# Side-chain replacements in a nanobody against holo-[acyl-carrier-protein] synthase

The target, holo-[acyl-carrier-protein] synthase: MICGVGIDIIELNRMEALIERNERFIERILTENEQRKFQRLSANRKVEYIAGRFAAKEAFAKAVGTGIGKVSFKDIEIINNDYGAPNMKVKGYNDNVIHLSISHSKTYAVANVVLETRE

The starting nanobody, numbered sequentially along its chain: EVQLVESGGGVVQPGRSLRLSCAASGFTIEDEILHWVRQAPGKGLEWIGNIMFLGYTHYNPSLKSLVTISRDDSTNTLYLQMNSLRAEDTAIYYCARQNSGVSGVYLDYWGKGTLVTVSS

Co-folded model of the target and the binder:
């Protein structure tokens, strides 16, 4: 049963400006595994990656309806499966199915999260 | 020197609205995560919500329909708008900054608080 849906959209230019001025943003938002992937990306792909991951974590917050305040960004991890598709895991939500899609244009990153109970 | 100074508290009638301010200095609020927290007489701390990067806000679900957090980056000021105030909203209201480090999540700088009393 679907118990939540969230969507978020972020302008890539706003994210680029943020990560340029705030040197700790990446460490505060991404898990260690996500940071390792981030560091290997080209400059353009770094902005797309962090924007997509941030949008996905915000979309999750909207889907649960409780916001991020109680769940740390570092409790949310997005890793690609063997087919390259992003998969979200959240501490404390092992009993849920979390569907995630991320898309980019030259200007925007968009993420959609659908949260289901396994029951 | 990091400082947070709350203002706008006072005595207000039930059903009315009130806007609290938190003036920040020593850092740029646009680049940090700022929280509102309250403490009713004889009670523990209750998290109200936060505002973070790019203006995203998150709220305690029990208060979400009653409060709005905003900020004015040009004046480095955080706001809490409270509507339809009730006697149980009587509390000391604090603004606080979330730690900028990577270990754990905690509030490292706090204001001294502003008292809101909801009373006829």
């Amino acid at each position: 049963m679907i118990c939540g849906v969230g969507i978020d959209i972020i302008e890539l230019n706003r994210m680029e400006a943020l990560i340029e001025r705030n040197e700790r943003f990446i460490e505060r938002i991404l898990t260690e595994n996500e940071q390792r992937k981030f560091q290997r990306l080209s400059a353009n792909r770094k902005v797309e990656y962090i924007a997509g991951r941030f949008a996905a974590k915000e979309a999750f917050a909207k889907a649960v309806g409780t916001g991020i305040g109680k769940v740390s960004f570092k409790d949310i991890e997005i890793i690609n499966n063997d087919y390259g598709a992003p998969n979200m895991k959240v501490k404390g939500y092992n009993d849920n199915v979390i569907h995630l899609s991320i898309s980019h244009s030259k200007t925007y990153a968009v993420a959609n999260v659908v949260l289901e109970t396994r029951e | 020197e990091v400082q947070l100074v709350e203002s706008g508290g006072g005595v207000v009638q039930p059903g009315r609205s009130l806007r609290l301010s938190c003036a920040a200095s020593g850092f740029t609020i646009e680049d940090e995560i700022l929280h509102w927290v309250r403490q009713a007489p004889g009670k523990g701390l209750e998290w109200i919500g936060n505002i973070m990067f790019l203006g995203y806000t998150h709220y305690n679900p029990s208060l979400k329909s009653l409060v709005t957090i905003s900020r004015d980056d040009s004046t480095n000021t955080l706001y809490l708008q409270m509507n339809s105030l009730r006697a149980e909203d009587t509390a000391i209201y604090y603004c606080a900054r979330q730690n900028s480090g990577v270990s754990g999540v905690y509030l490292d700088y706090w204001g001294k608080g502003t008292l809101v009393t909801v009373s006829s």

All structures and outcomes here were computed, and none was confirmed by experiment.

## Round 1: H58M

The predicted affinity with H58M trailed that of the starting design, which remained the reference. In the binder's CDR2, H58 had hydrogen-bonded to target E58 and rested against target G67 and I68. Methionine cannot donate that bond, a plausible reason for the decline, although the variant could not be placed reliably enough to show its contacts.

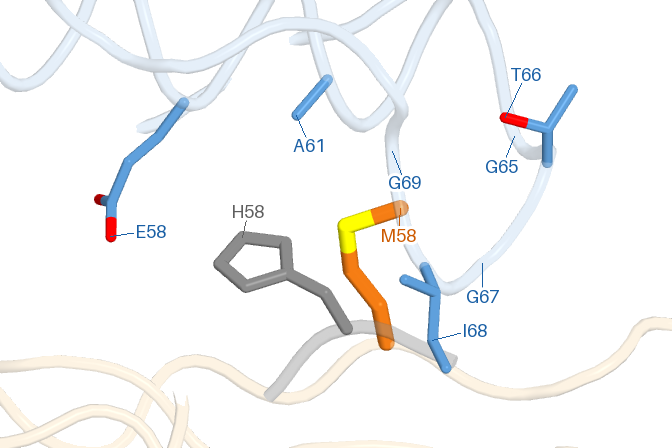
H58M near target E58, G67 and I68, with the old side chain in gray, the new one in orange and target residues in blue. Dashes in these pictures mark polar contacts in a single prediction; the text counts only contacts that most of the models share.

## Round 2: Y56H

The prediction for Y56H was that binding stayed about flat. Histidine at this CDR2 position kept tyrosine's hydrogen bond to target D8 and its contact with target E58, but no longer packed against target D8 or F54. The full tyrosine ring therefore seemed dispensable. With no gain, the reference kept Y56.

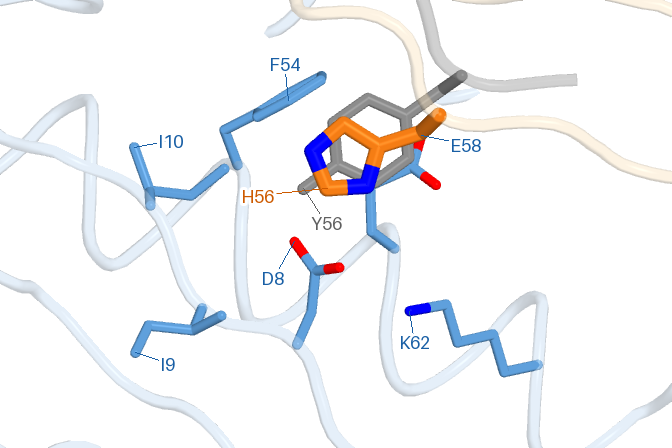
Y56H beside target D8, F54 and E58.

## Round 3: I33E

With I33E in place, the reference was expected to be roughly matched as a binder. I33, in CDR1, had only grazed target R28, whereas glutamate formed a salt bridge with it. However, binder E32 lost its own bridge to that arginine, and binder F53 and L54 each lost a hydrophobic contact. One charge pair apparently just displaced another, and the replacement was dropped.

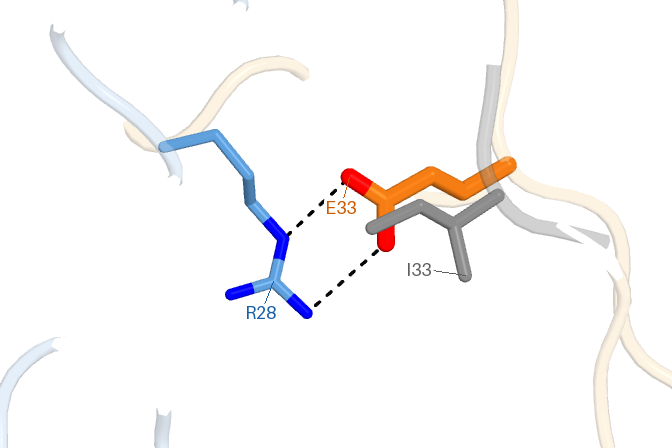
I33E next to target R28.

## Round 4: G101L and S103P

Together, G101L and S103P improved modelled binding, and the pair entered the reference. In CDR3, G101 had scarcely reached target R24 and R28, while leucine lay against both and against target E27. Charged side chains have hydrocarbon stems that can support a nonpolar neighbor.

Binder S103 had no consistent partner, and proline only brushed target S72, K74 and D75, though it may have stiffened the loop. Hydrogen bonds also appeared from binder S100 to target R28 and from the binder's G104 backbone to target S72. Neither replacement was tried alone, so the credit could not be divided.

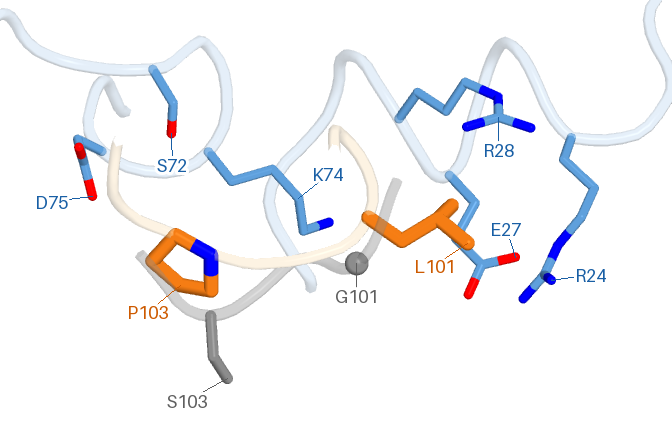
G101L and S103P near target R24, E27, R28, S72, K74 and D75, with the old binder overlaid on the new pose.

## Round 5: M52H

For the M52H variant, predicted binding deteriorated sharply, so the reference stood. M52, in CDR2, had leaned on target F73. Histidine met target F54 instead, and the binder shifted, gaining contacts with target R14, M15 and L18 while losing others with R28, T66 and F73. A rigid, polar ring may have fitted poorly beside these phenylalanines, and the new contacts evidently did not compensate.

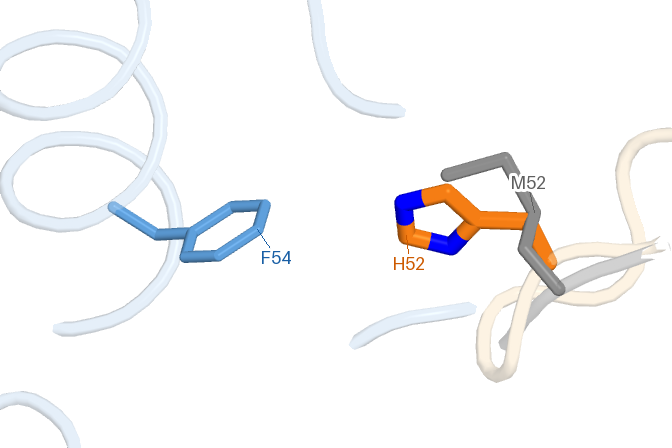
M52H beside target F54, with the old binder overlaid on the new pose.

## Round 6: Y59W

The computed affinity with Y59W roughly equaled that of the reference, and it was not kept. Y59, in CDR2, had no stable contact with the target, and even tryptophan only skimmed target T66. The position was probably too peripheral for added bulk to matter.

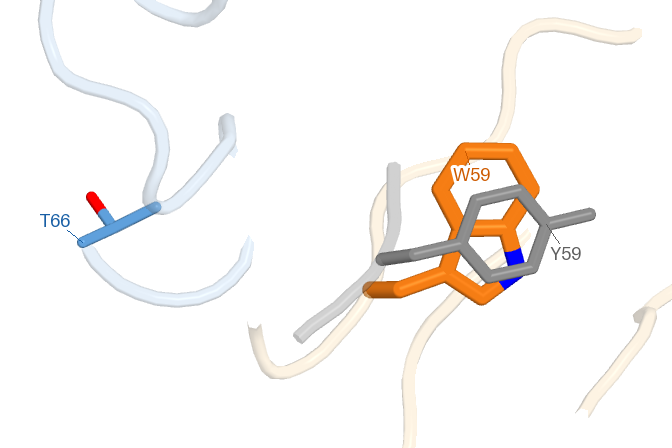
Y59W near target T66.

## Round 7: D31S and L54R

The prediction for D31S with L54R put binding far down, and both were discarded. D31, in CDR1, had touched target N22. L54, in CDR2, had nestled among target I10, R14, L18 and F54, with a backbone hydrogen bond to R14. Arginine would bring a positive charge into a largely nonpolar pocket already bordered by one. That made it a reasonable suspect, but the variant gave no dependable structure, and serine could also have contributed.

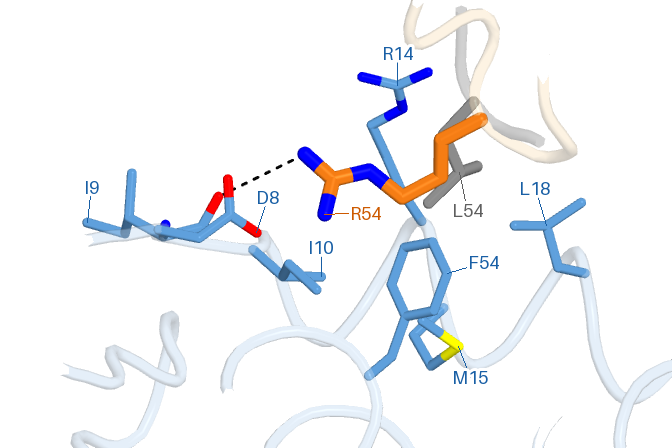
L54R among target I10, R14, L18 and F54.

## Round 8: E30R and Y56R

With E30R and Y56R, the design was expected to bind about as well as the reference, which was retained. In CDR1, E30R turned a salt bridge with target R21 into a close approach of like charges. In CDR2, Y56R turned a hydrogen bond with target D8 into a salt bridge and still touched target F54 and E58. Binder L54 also lost its backbone bond to target R14. Gains and losses may have cancelled, or each may have been small.

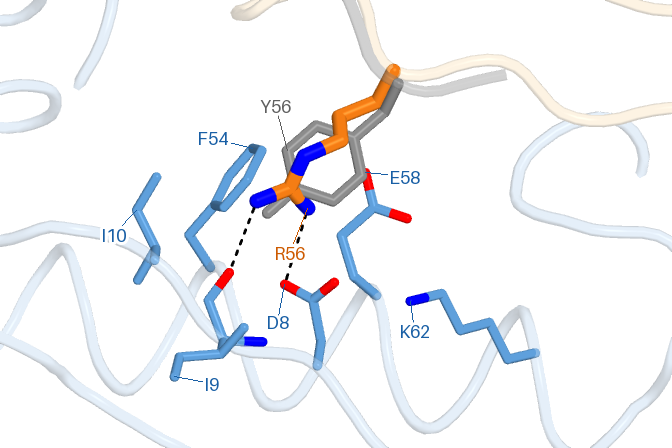
Y56R beside target D8, I9, F54 and E58.

## Round 9: L54N and V105Y

Combined, L54N and V105Y greatly worsened modelled binding, and neither was kept. No trustworthy arrangement of the complex emerged. Asparagine may have been too polar for the pocket that binder L54 had filled. Equally, tyrosine may have been too large where V105, in CDR3, had sat against target loop residues V71 and S72.

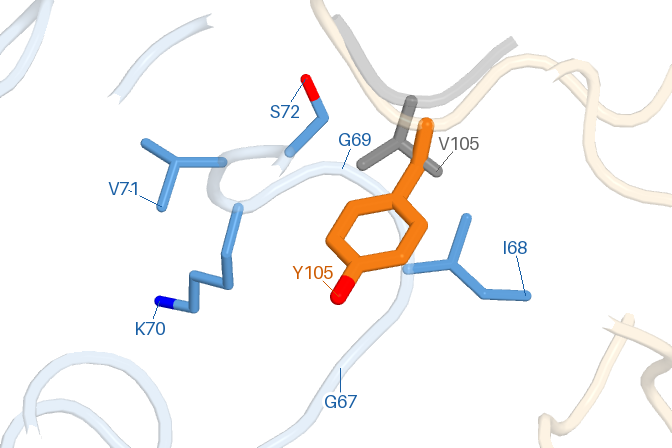
V105Y by the target stretch from G67 to S72.

## Round 10: D31R and G104I

For the variant with D31R and G104I, predicted binding fell steeply, leaving the reference unchanged. Binder D31 had adjoined target N22, so arginine there might have been repelled by neighboring R21. G104, in CDR3, had made backbone hydrogen bonds to target S72 and D75, a close approach that branched isoleucine could obstruct. The variant's placement was too uncertain to check either idea.

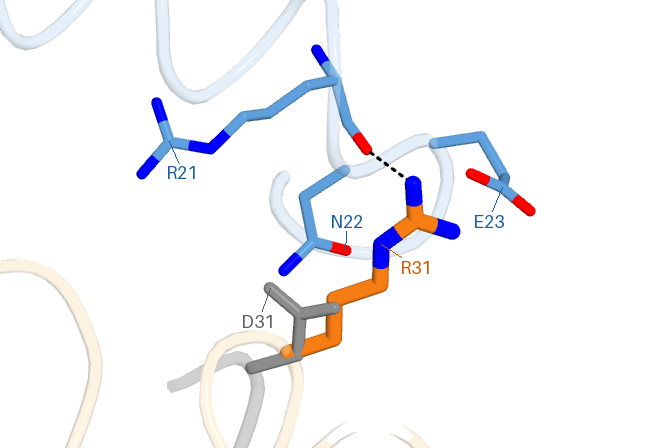
D31R near target R21, N22 and E23.

## Round 11: H58K and V105E

The predicted affinity with H58K and V105E lagged far behind that of the reference, and both were set aside. Flexible lysine may not have reproduced the bond from binder H58 to target E58, despite its complementary charge. Glutamate, meanwhile, put a charge where binder V105 had met target V71 and S72. Without a reliable model of the complex, the cause stayed unresolved.

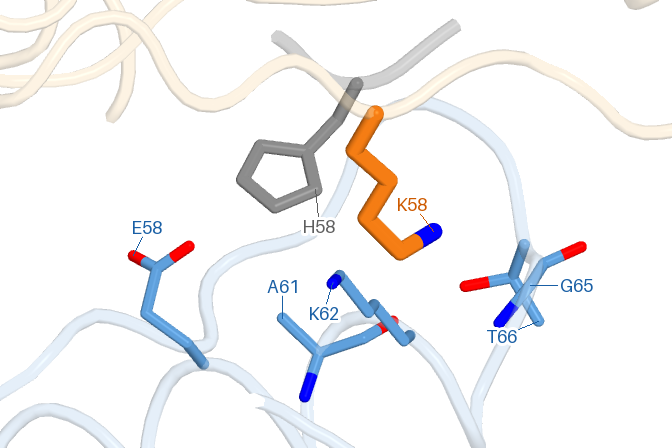
H58K near target E58, A61 and K62.

## Round 12: D31M

The prediction for D31M was that binding went up, and this variant became the reference. Aspartate had rested only on target N22. Methionine reached target L18 and F25 as well, and its backbone hydrogen-bonded to target R28. Binder P103 also settled against target K74, although some contacts with target T66 and F73 disappeared. A long nonpolar side chain probably exploited hydrophobic surface that aspartate could not.

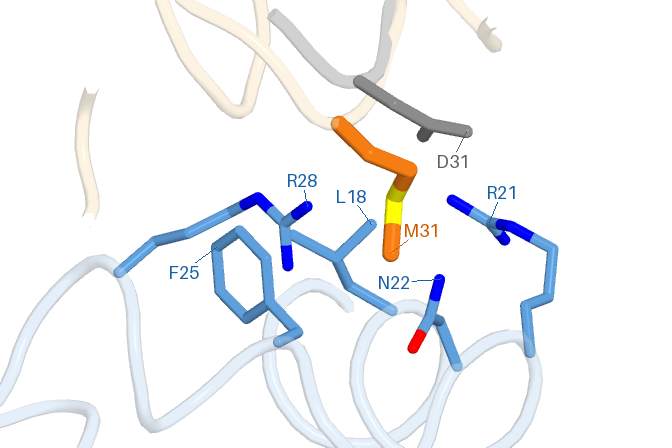
D31M among target L18, N22, F25 and R28.

## Round 13: L54F and Y56F

With L54F and Y56F in place, the reference was expected to be about equaled as a binder, so it stayed. Phenylalanine at binder position 54 kept leucine's contacts and added target M15. At position 56, removing the hydroxyl cost the hydrogen bond to target D8, but the ring kept its packing and added target I10. The pocket seemed to tolerate a larger hydrophobic group, and the D8 bond appeared nonessential in this pairing.

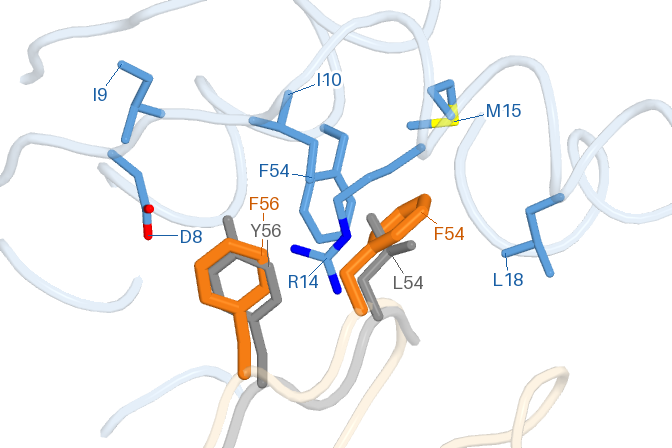
L54F and Y56F among target D8, I10, R14, M15, L18 and F54.

## Round 14: M52V

M52V improved modelled binding and was carried into the reference. Methionine had by then been touching both target F54 and F73, while valine touched only F73. Contacts grew in CDR1, however, where binder E30, M31 and I33 picked up target F25, R24 and F73, respectively. Unlike histidine, a compact nonpolar residue may have let the neighboring loop seat more closely.

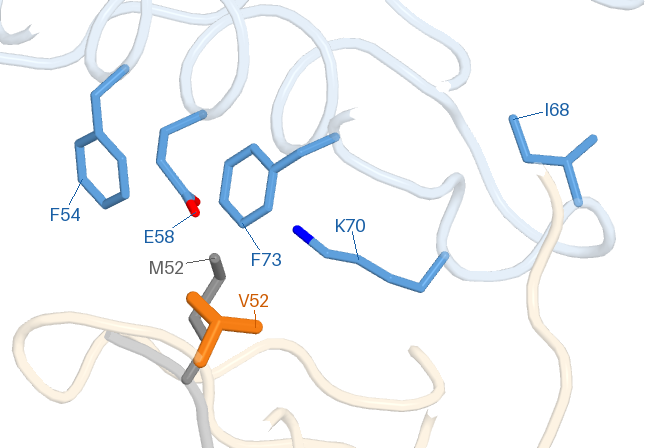
M52V near target F54, I68 and F73.

## Round 15: L54E and H58Y

For the variant with L54E and H58Y, predicted binding deteriorated severely, and the reference held. Glutamate formed a salt bridge with target R14 but lost leucine's backbone bond to it and the contact with target I10. Tyrosine preserved the hydrogen bond to target E58 and added packing against target A61 and G67, while binder E30 and M31 lost contacts. Burying a charge beside target L18 and F54 may have cost more than the bridge repaid, though tyrosine's bulk could also have been responsible.

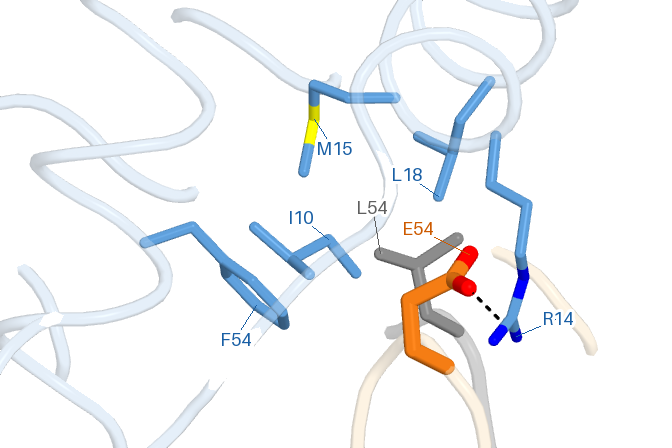
L54E among target I10, R14, L18 and F54.

## Round 16: P103T

The computed affinity with P103T was about level with that of the reference, so proline stayed. Threonine kept this CDR3 position's contact with target K74 and added a hydrogen bond to target K91. Such a bond may gain little when it replaces bonds to water. The result also suggested that proline's rigidity was not required.

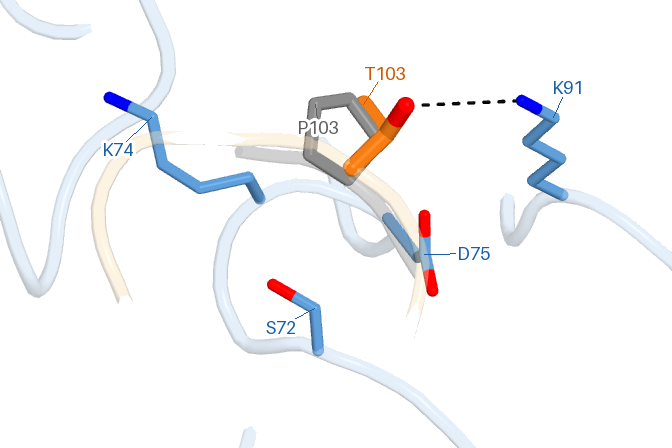
P103T near target S72, K74, D75 and K91.

## The design with D31M, M52V, G101L and S103P

The best design overall came from round 14. It was predicted to bind far better than the start, through a confidently modelled interface.

Its sequence: EVQLVESGGGVVQPGRSLRLSCAASGFTIEMEILHWVRQAPGKGLEWIGNIVFLGYTHYNPSLKSLVTISRDDSTNTLYLQMNSLRAEDTAIYYCARQNSLVPGVYLDYWGKGTLVTVSS

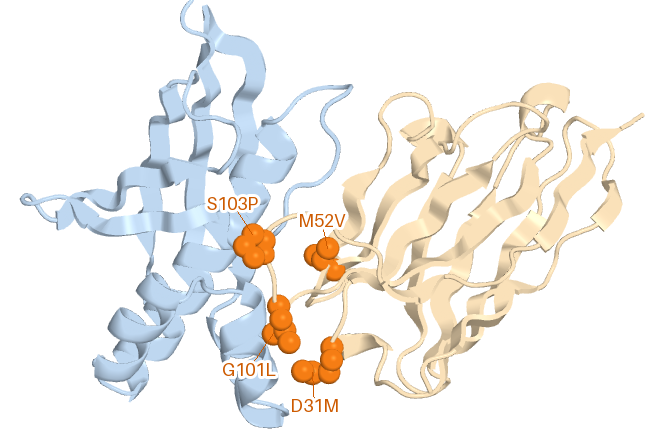
The whole final complex, with the target in pale blue, the binder in pale orange and side chains that differ from the start as orange spheres.

## What this target wants from a binder

The predictions favored a hydrophobic center in CDR2. Binder F53 lay against target F25, R28, I29, F54 and F73, flanked by a compact nonpolar residue at binder position 52 and by leucine at 54. Phenylalanine also served at 54 when paired with Y56F. Binder position 56 accepted several side chains, whereas 58 was best left as histidine, hydrogen-bonded to target E58.

Around that center, the predictions favored nonpolar reach toward the target's R24 to R28 stretch, through methionine at binder position 31 and probably leucine at 101, which arrived only with S103P. Binder E30 and E32 supplied salt bridges to target R21 and R28. In CDR3, the favored design kept G104 and V105 against the target's K70 to D75 stretch, with either proline or threonine tolerated at 103.

The predictions disfavored histidine at binder position 52 and methionine at 58. Polar or charged residues at 54, and replacements of G104 or V105, also looked risky, although that evidence came only from pairs. Extra salt bridges or hydrogen bonds did not reliably help, while every predicted gain came with new packing.